A binder for this site on an archaeal HPt domain-containing protein faced a mixed chemical problem: it had to cover helices rich in methionines and aromatic rings while accommodating polar groups on one side and an acidic N-terminal segment on the other. Burying nonpolar surface is generally favorable, but polar groups that lose their water need new partners.

The target sequence was: MDGFDAEEWAEMQEMYINHTTKELAKIQEDIDNIIIDSLRTFGHNIKGSGGMYGFEEVTNLGTKIEASAKANDRNKIKLLLEELSDFLKTKI

The starting binder, a 120-residue nanobody, was: EVQLVESGGGLVQAGGSLRLSCAASGFTVSSVIMYWYRQAPGKEREWVAAIAMFDITKYADSVKGRFTISRDNSKNTVYLQMNSLKPEDTAVYYCNVYLAGSSGGPRSYWGQGTQVTVSS

Computed backbone of the complex, before any changes:
């Protein structure tokens, strides 16, 4: 990406992983009470941002979370959030 | 639908200032990296500035100290404040975002551009 050297890129990728991990933890802590539209918004945002920071799997999971939220399928979202958590742990 | 609309360009004398705006829809500007590029007649499009998460900003050497990129998350809008303008800053200015995912695969999105003309 223009304007950033390899060291700066690596630092931004680390910040992205840490930020996304924190957001996910808050969601999982409140998963039974959080409204579905908040889950749709989370899925939408990581779909747009994941690949930007070099994490295509985050984009793939975001797409599935957004679609499952539109379908009101909280159980599928819970499984997808666990998959996302597992992925993020491999990048810490 | 992803859309980027630039505005704020115009004619200004050397030493003057302009503020460009890029109104975004279809995604949230705070969660991605947003860019400004410019293209002078007969030249390749060149990178000008970037703003990433946590307001990390970067600038091309030719504009550093004169231009400031910023965003207003409540308006989903990115700005380019241009001070101490020079004739060589004359160009069409574009905002840009790269969004991955969705059924079409990763894509780069560009606005239509806004003309900045700096007279001596």
């Amino acid at each position: 990406m223009d304007g950033f050297d390899a060291e700066e890129w690596a630092e931004m990728q680390e910040m992205y992983i840490n930020h996304t991990t924190k957001e996910l933890a808050k969601i999982q802590e409140d998963i039974d009470n959080i409204i579905i539209d908040s889950l749709r918004t989370f899925g939408h945002n990581i779909k747009g941002s994941g690949g930007m920071y070099g994490f295509e799997e985050v984009t793939n999971l975001g797409t599935k979370i957004e679609a499952s939220a539109k379908a009101n399928d909280r159980n599928k979202i819970k499984l997808l959030l666990e998959e996302l958590s597992d992925f993020l742990k491999t990048k810490i | 639908e992803v859309q980027l609309v630039e505005s704020g360009g115009g004619l200004v004398q050397a030493g003057g200032s302009l503020r460009l705006s890029c109104a975004a829809s279809g995604f949230t500007v705070s969660s991605v990296i947003m860019y400004w590029y410019r293209q002078a007649p007969g030249k390749e499009r060149e990178w000008v500035a970037a703003i990433a998460m946590f307001d990390i900003t970067k600038y091309a050497d030719s504009v550093k100290g004169r231009f400031t990129i910023s965003r207003d998350n409540s308006k989903n809008t990115v700005y380019l404040q241009m001070n101490s303008l020079k004739p060589e800053d004359t160009a069409v200015y574009y905002c840009n975002v790269y969004l991955a995912g969705s059924s079409g695969g990763p894509r780069s999105y560009w606005g239509q551009g806004t003309q900045v003309t700096v007279s001596s």

Numbering runs sequentially along each chain and follows no antibody scheme. All structures and changes in binding described here were computed, not measured.

In the starting model, the binder's CDR1 hydrogen-bonded to target His44 and Asn45 and set Ile33 against target Trp9, Met52 and Tyr53. CDR2 covered target Met15, Tyr16 and His19 and, with the framework, met the N-terminal segment, while CDR3 lay over target Gly48, Gly51 and Met52. Each mutant was made from, and compared with, the current lead, meaning the best design up to that point.

Tyr98His was predicted to be about neutral for binding, and the starting design stayed. In CDR3, the tyrosine had rested against target Met52, whereas the smaller histidine only grazed target Met1 and Met52. Binder Ile56 meanwhile gained contact with target Met12. The large ring seemed dispensable, or its loss was offset elsewhere.

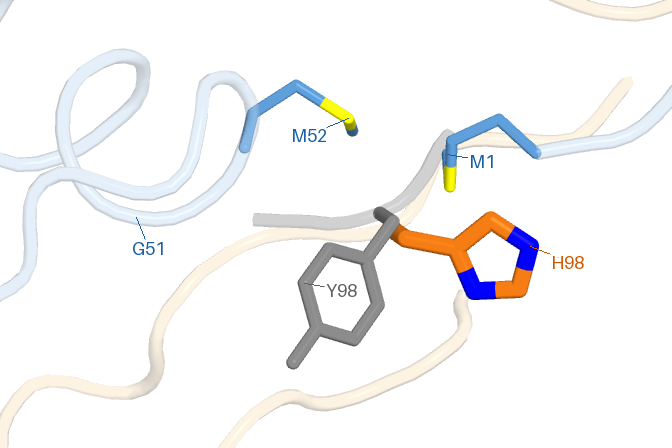
Tyr98His near target Met1, Gly51 and Met52, with the old side chain in gray, the new one in orange and target residues in blue. Dashes in these pictures mark polar contacts in a single prediction; the text counts only contacts that most of the models share.

Predicted binding deteriorated after Ala52Leu and Tyr98Leu together. Binder Ala52, in CDR2, had lightly touched target Met12 and Tyr53, and binder Tyr98 had leaned on target Met52. The mutant could not be placed reliably on the target, so its contacts were unknown, and neither leucine could be blamed individually.

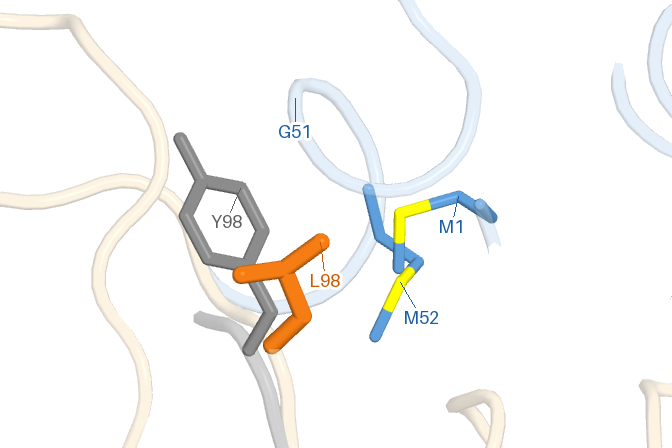
Tyr98Leu laid onto the earlier design's pose, beside target Met1, Gly51 and Met52.

Lys58Leu with Ser102Pro was flagged by the prediction as probably looser than the current lead. Binder Lys58, in CDR2, had lain along target Gly3, Phe4 and Glu8, forming a salt bridge with the glutamate, while Ser102 in CDR3 had skimmed target Lys47 and Thr63. No dependable complex emerged. Leucine cannot pair with a charge and proline restricts a loop's backbone, so either might have contributed.

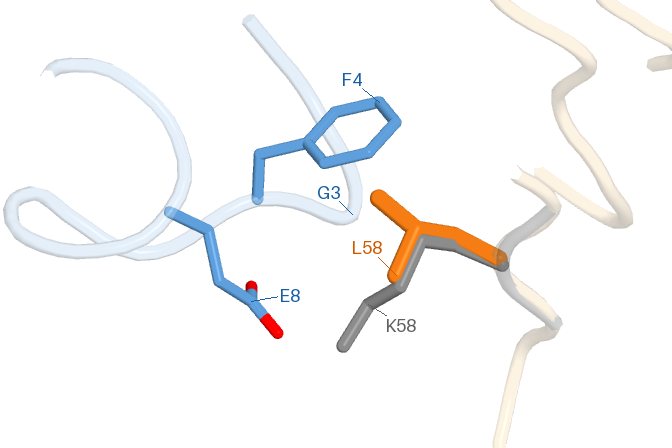
Lys58Leu laid onto the earlier design's pose, beside target Gly3, Phe4 and Glu8.

Gly26Pro amounted to a neutral change in the prediction and was not kept. The backbone of this CDR1 glycine had hydrogen-bonded to target His44, and proline, which lacks an amide hydrogen, made no lasting contact. Binder Tyr98 gained contact with target Met1, while binder Val32 lost its contact with target Ser49.

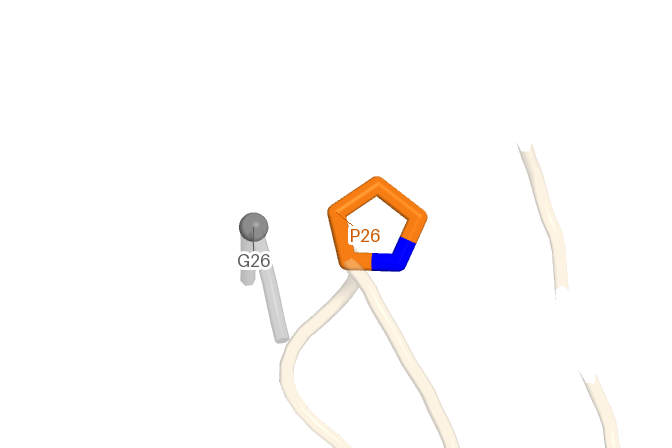
Gly26Pro, with no target residue close enough to be drawn.

With Gly26Lys in place, the binder was expected to bind about as well as before, and the lead was unchanged. The backbone bond to target His44 disappeared again, and the lysine found no steady partner. Since two very different residues had given up that bond without evident cost, it probably contributed little alone.

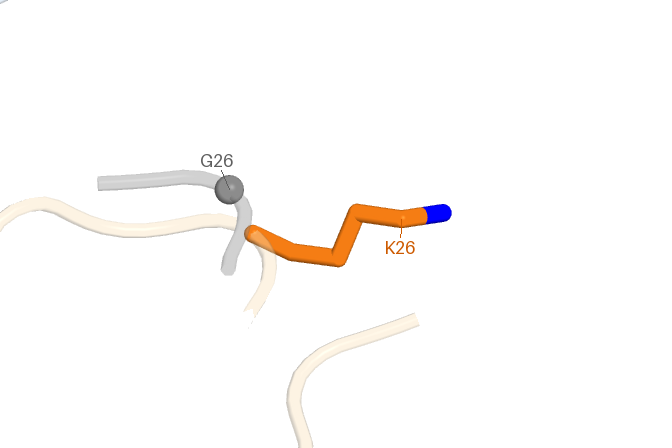
Gly26Lys, with no target residue near enough to appear.

Ser31Thr was predicted to benefit binding, and this mutant became the current lead. The CDR1 serine had only brushed target Asn45, Ser49 and Tyr53, but the threonine hydrogen-bonded through its backbone to target Tyr53. Binder Ile33 also gained contact with target Phe4, and binder Tyr35 with target Asp2. Because the new bond came from the backbone, threonine's branched side chain may have helped indirectly, by settling the loop into a suitable shape.

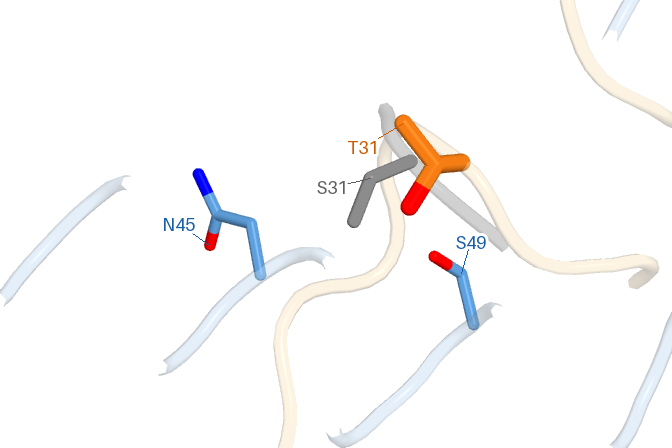
Ser31Thr beside target Asn45 and Ser49.

After Ala52Tyr, modelled binding deteriorated sharply. The binder's alanine had sat just within reach of target Phe4 and Met12, and the tyrosine mutant had no trustworthy placement. A light contact need not mean there is spare room: a phenol ring probably could not fit where a methyl group had.

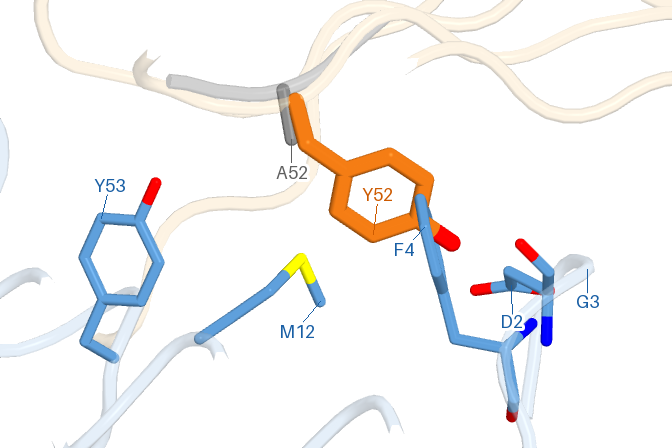
Ala52Tyr overlaid on the earlier design's pose, among target residues including Phe4, Met12 and Tyr53.

Thr31Ile with Lys58Leu was computed to be probably far looser than the current lead. Binder Thr31 had supplied the backbone bond to target Tyr53, and binder Lys58 the salt bridge to target Glu8. Isoleucine kept the branching but dropped the hydroxyl, and leucine dropped the charge. The bound arrangement was uncertain, and the pair did not reveal what isoleucine would do alone.

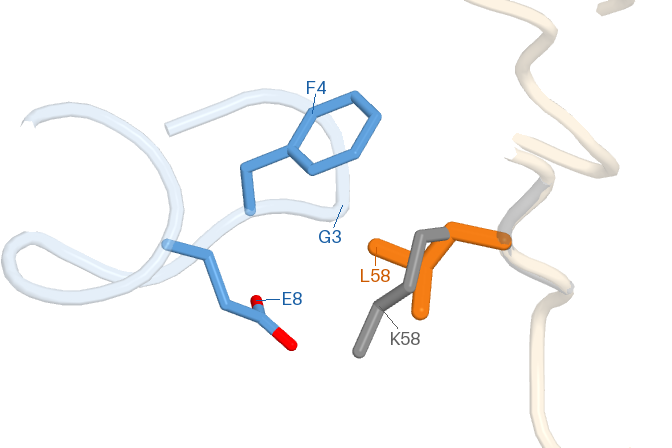
Lys58Leu overlaid on the earlier design's pose, with target Gly3, Phe4 and Glu8.

The combination of Tyr35Ser and Gly101Ser was a predicted setback. Binder Tyr35, in CDR1, had rested against target Asp2, whereas Gly101 in CDR3 had no stable partner. Losing the ring's cover of the N-terminal segment was a reasonable explanation, but the substitutions came together and gave no reliable structure against which to check it.

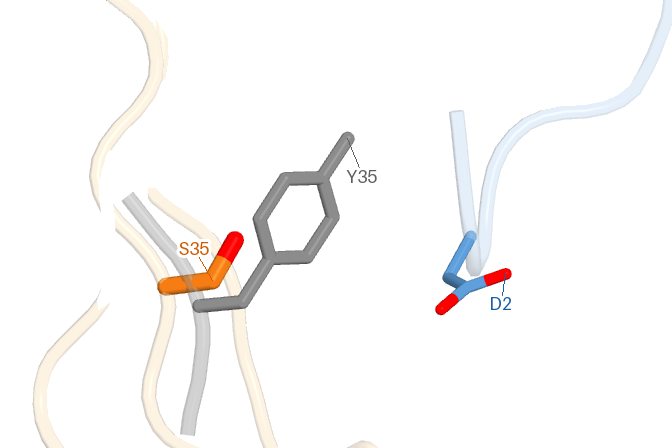
Tyr35Ser beside target Asp2.

Carrying Val32Ala and Lys58Leu, the binder was expected to bind far worse. Its CDR1 valine had sat against target Ser49 and Met52, so this mutant trimmed a nonpolar contact while also removing the charged partner of target Glu8. It found no convincing position on the target, and the cost of the alanine itself remained unknown.

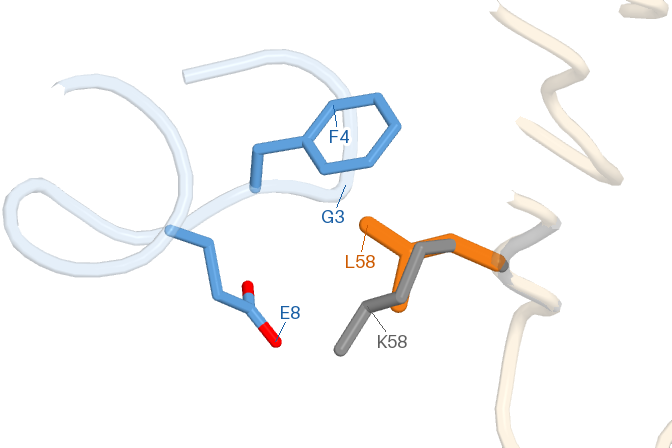
Lys58Leu near target Gly3, Phe4 and Glu8, shown on the earlier design's pose.

Lys58Leu alone was predicted to be strongly detrimental relative to the current lead. Again no reliable complex formed in the model, but this time the substitution was isolated. Lysine had offered a hydrocarbon stem to target Gly3 and Phe4 and a positive tip to target Glu8. Leucine offered only branched hydrocarbon, which suggested that charge and reach mattered here. This loss could have accounted for the earlier pairs containing it.

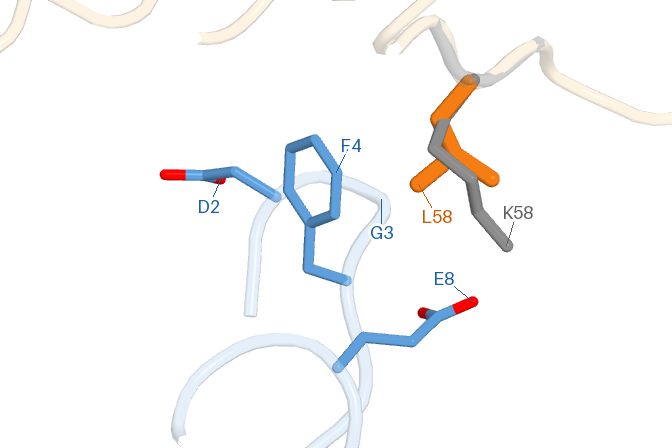
Lys58Leu on the earlier design's pose, with target Asp2, Gly3, Phe4 and Glu8.

Computed binding also deteriorated greatly after Met53Pro with Lys58Leu. Binder Met53, in CDR2, had fitted against the rings of target Tyr16, His19 and Tyr53, which a short, rigid proline would be unlikely to reach as well. However, the mutant's contacts could not be established, and Lys58Leu alone had already caused a large loss, so little could be learned about the proline.

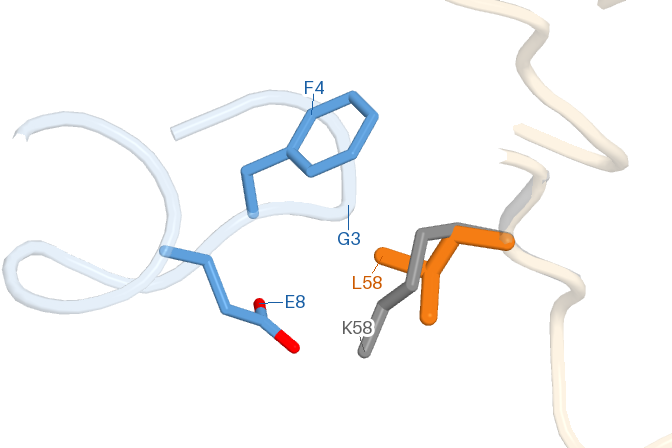
Lys58Leu superimposed on the earlier design's pose, next to target Gly3, Phe4 and Glu8.

Tyr98His with Pro106Leu was flagged as probably tighter in the prediction, and both CDR3 substitutions joined Thr31 in the current lead. Binder position 98 touched target Met52 only lightly before and after. Binder Pro106 had made no persistent contact, while the leucine just reached target Gly51 and Met52. The earlier neutral result for Tyr98His pointed toward the leucine, perhaps through added nonpolar surface or a freer backbone. That result came from a different lead, though, and these faint contacts did not settle the cause.

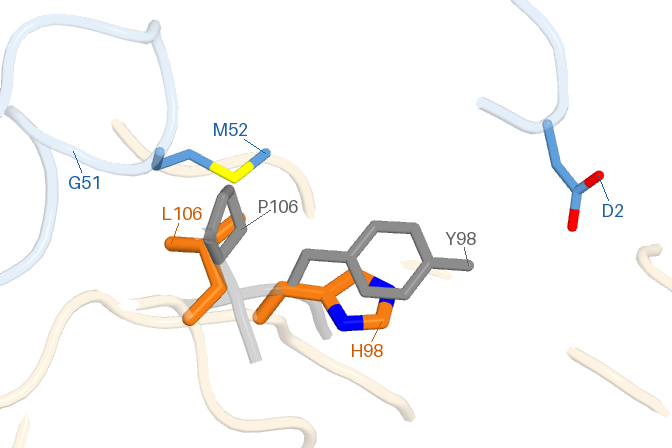
Tyr98His and Pro106Leu with target Asp2, Gly51 and Met52.

Gly26Asp was a large predicted improvement and was carried forward. The aspartate kept the backbone bond to target His44, added a further hydrogen bond to it and nestled against it. Binder Leu99 gained contact with target Gly48, although binder Ile33 lost target Met52 and binder Met53 lost target Tyr53. A short carboxylate is a good acceptor for a histidine NH, and is also attracted by charge if the ring is protonated. Proline and lysine offered no such acceptor, which could explain why they had been merely tolerated.

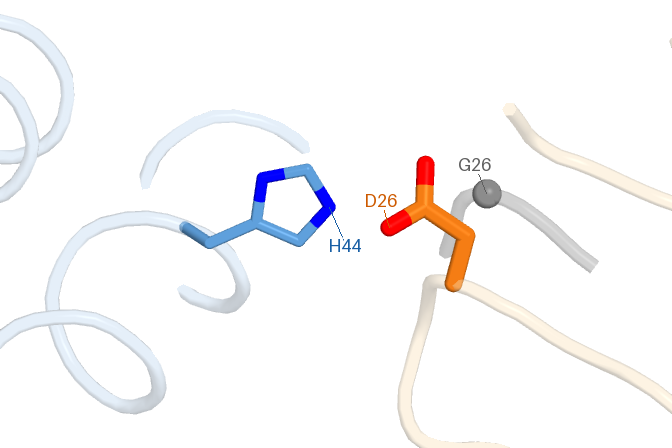
Gly26Asp beside target His44.

With Thr28Leu and Met53Trp in place, the binder was predicted to bind far worse. Its Thr28, in CDR1, had hydrogen-bonded to target Asn45 through both backbone and side chain, whereas leucine simply lay against it. The tryptophan kept methionine's contacts with target Tyr16 and His19 and added packing and a hydrogen bond with target Tyr53, while binder Ile33 gained target Met52 and Tyr53. Yet binder Asp26 lost a hydrogen bond to target His44, and binder Thr31 lost its bond to target Tyr53. The extra packing apparently could not repay the damage to CDR1's polar network, though either substitution might have caused it.

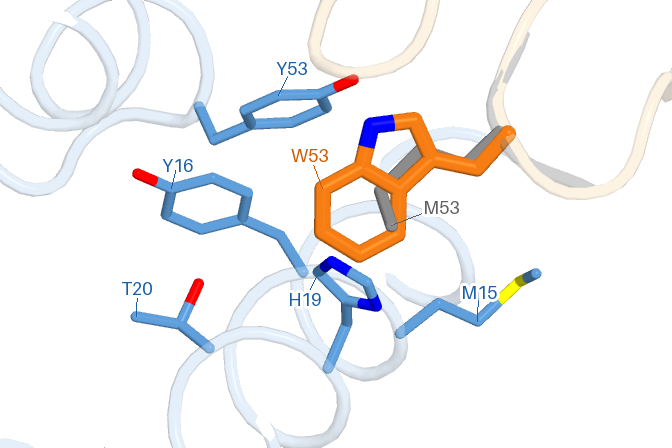
Met53Trp among target Met15, Tyr16, His19, Thr20 and Tyr53.

Ala52Leu was likely, by computation, to be highly detrimental. In this lead the binder's alanine sat directly against target Phe4, and with leucine no credible bound arrangement was found. An aromatic and an aliphatic replacement had now each fared badly alone, which pointed to size as the problem. The same crowding may have affected the earlier pairing with Tyr98Leu.

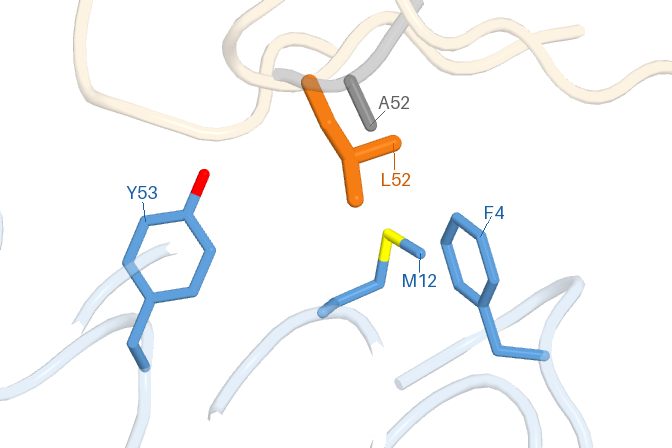
Ala52Leu laid onto the earlier design's pose, with target Phe4, Met12 and Tyr53.

Predicted binding improved after Phe27Gln with Gly101Ser, and both were kept. In CDR1, the phenylalanine had only grazed target Asn45, whereas the glutamine hydrogen-bonded to that residue's backbone. Binder position 101 made marginal contact with target Thr59 as either glycine or serine. An amide extending CDR1's polar network was the more visible explanation, but the two substitutions were not tested separately.

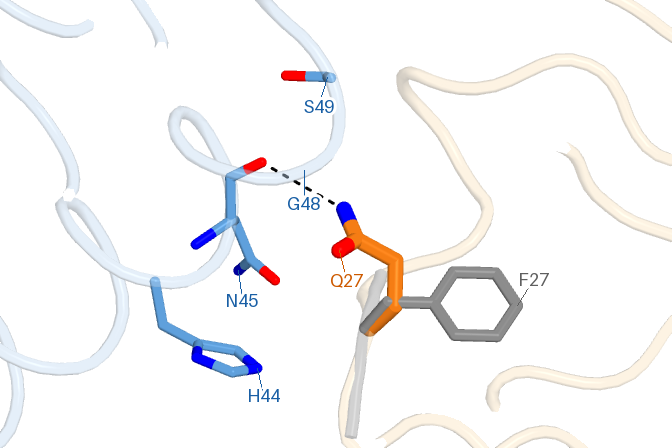
Phe27Gln with target His44, Asn45, Gly48 and Ser49.

That mutant was the best design overall, with the sequence: EVQLVESGGGLVQAGGSLRLSCAASDQTVSTVIMYWYRQAPGKEREWVAAIAMFDITKYADSVKGRFTISRDNSKNTVYLQMNSLKPEDTAVYYCNVHLASSSGGLRSYWGQGTQVTVSS

It carried Gly26Asp, Phe27Gln, Ser31Thr, Tyr98His, Gly101Ser and Pro106Leu. Its interface was modelled with confidence, and it was predicted to bind far better than the starting nanobody.

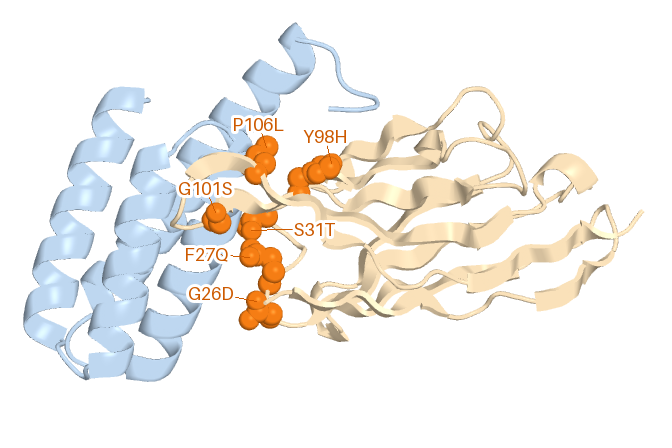
The whole final complex, with the target in pale blue, the binder in pale orange and side chains that differ from the start as orange spheres.

Against this target, the predictions favored a polar stretch of CDR1 with well-matched partners: binder Asp26 for target His44, binder Gln27 and Thr28 for target Asn45, and binder Thr31 presenting its backbone to target Tyr53. Beside it, the best design retained nonpolar cover, with binder Val32 and Ile33 over target Met52 and its neighbors, and binder Met53, Phe54 and Ile56 along the helix bearing target Met15, Tyr16 and His19. CDR3 added Leu99, Ala100 and Leu106 around target Gly48, Gly51 and Met52, and accepted either tyrosine or histidine at position 98.

At the target's N-terminal end, the predictions favored a long, positive side chain at binder position 58 for target Glu8 and a small one at binder position 52 beside target Phe4, with binder Tyr35, Tyr37 and Trp47 retained around target Asp2. They argued most clearly against enlarging binder Ala52 or replacing binder Lys58 with leucine. Less directly, from paired substitutions, they discouraged removing the ring of binder Tyr35 or trading CDR1's hydrogen bonds for more hydrophobic bulk.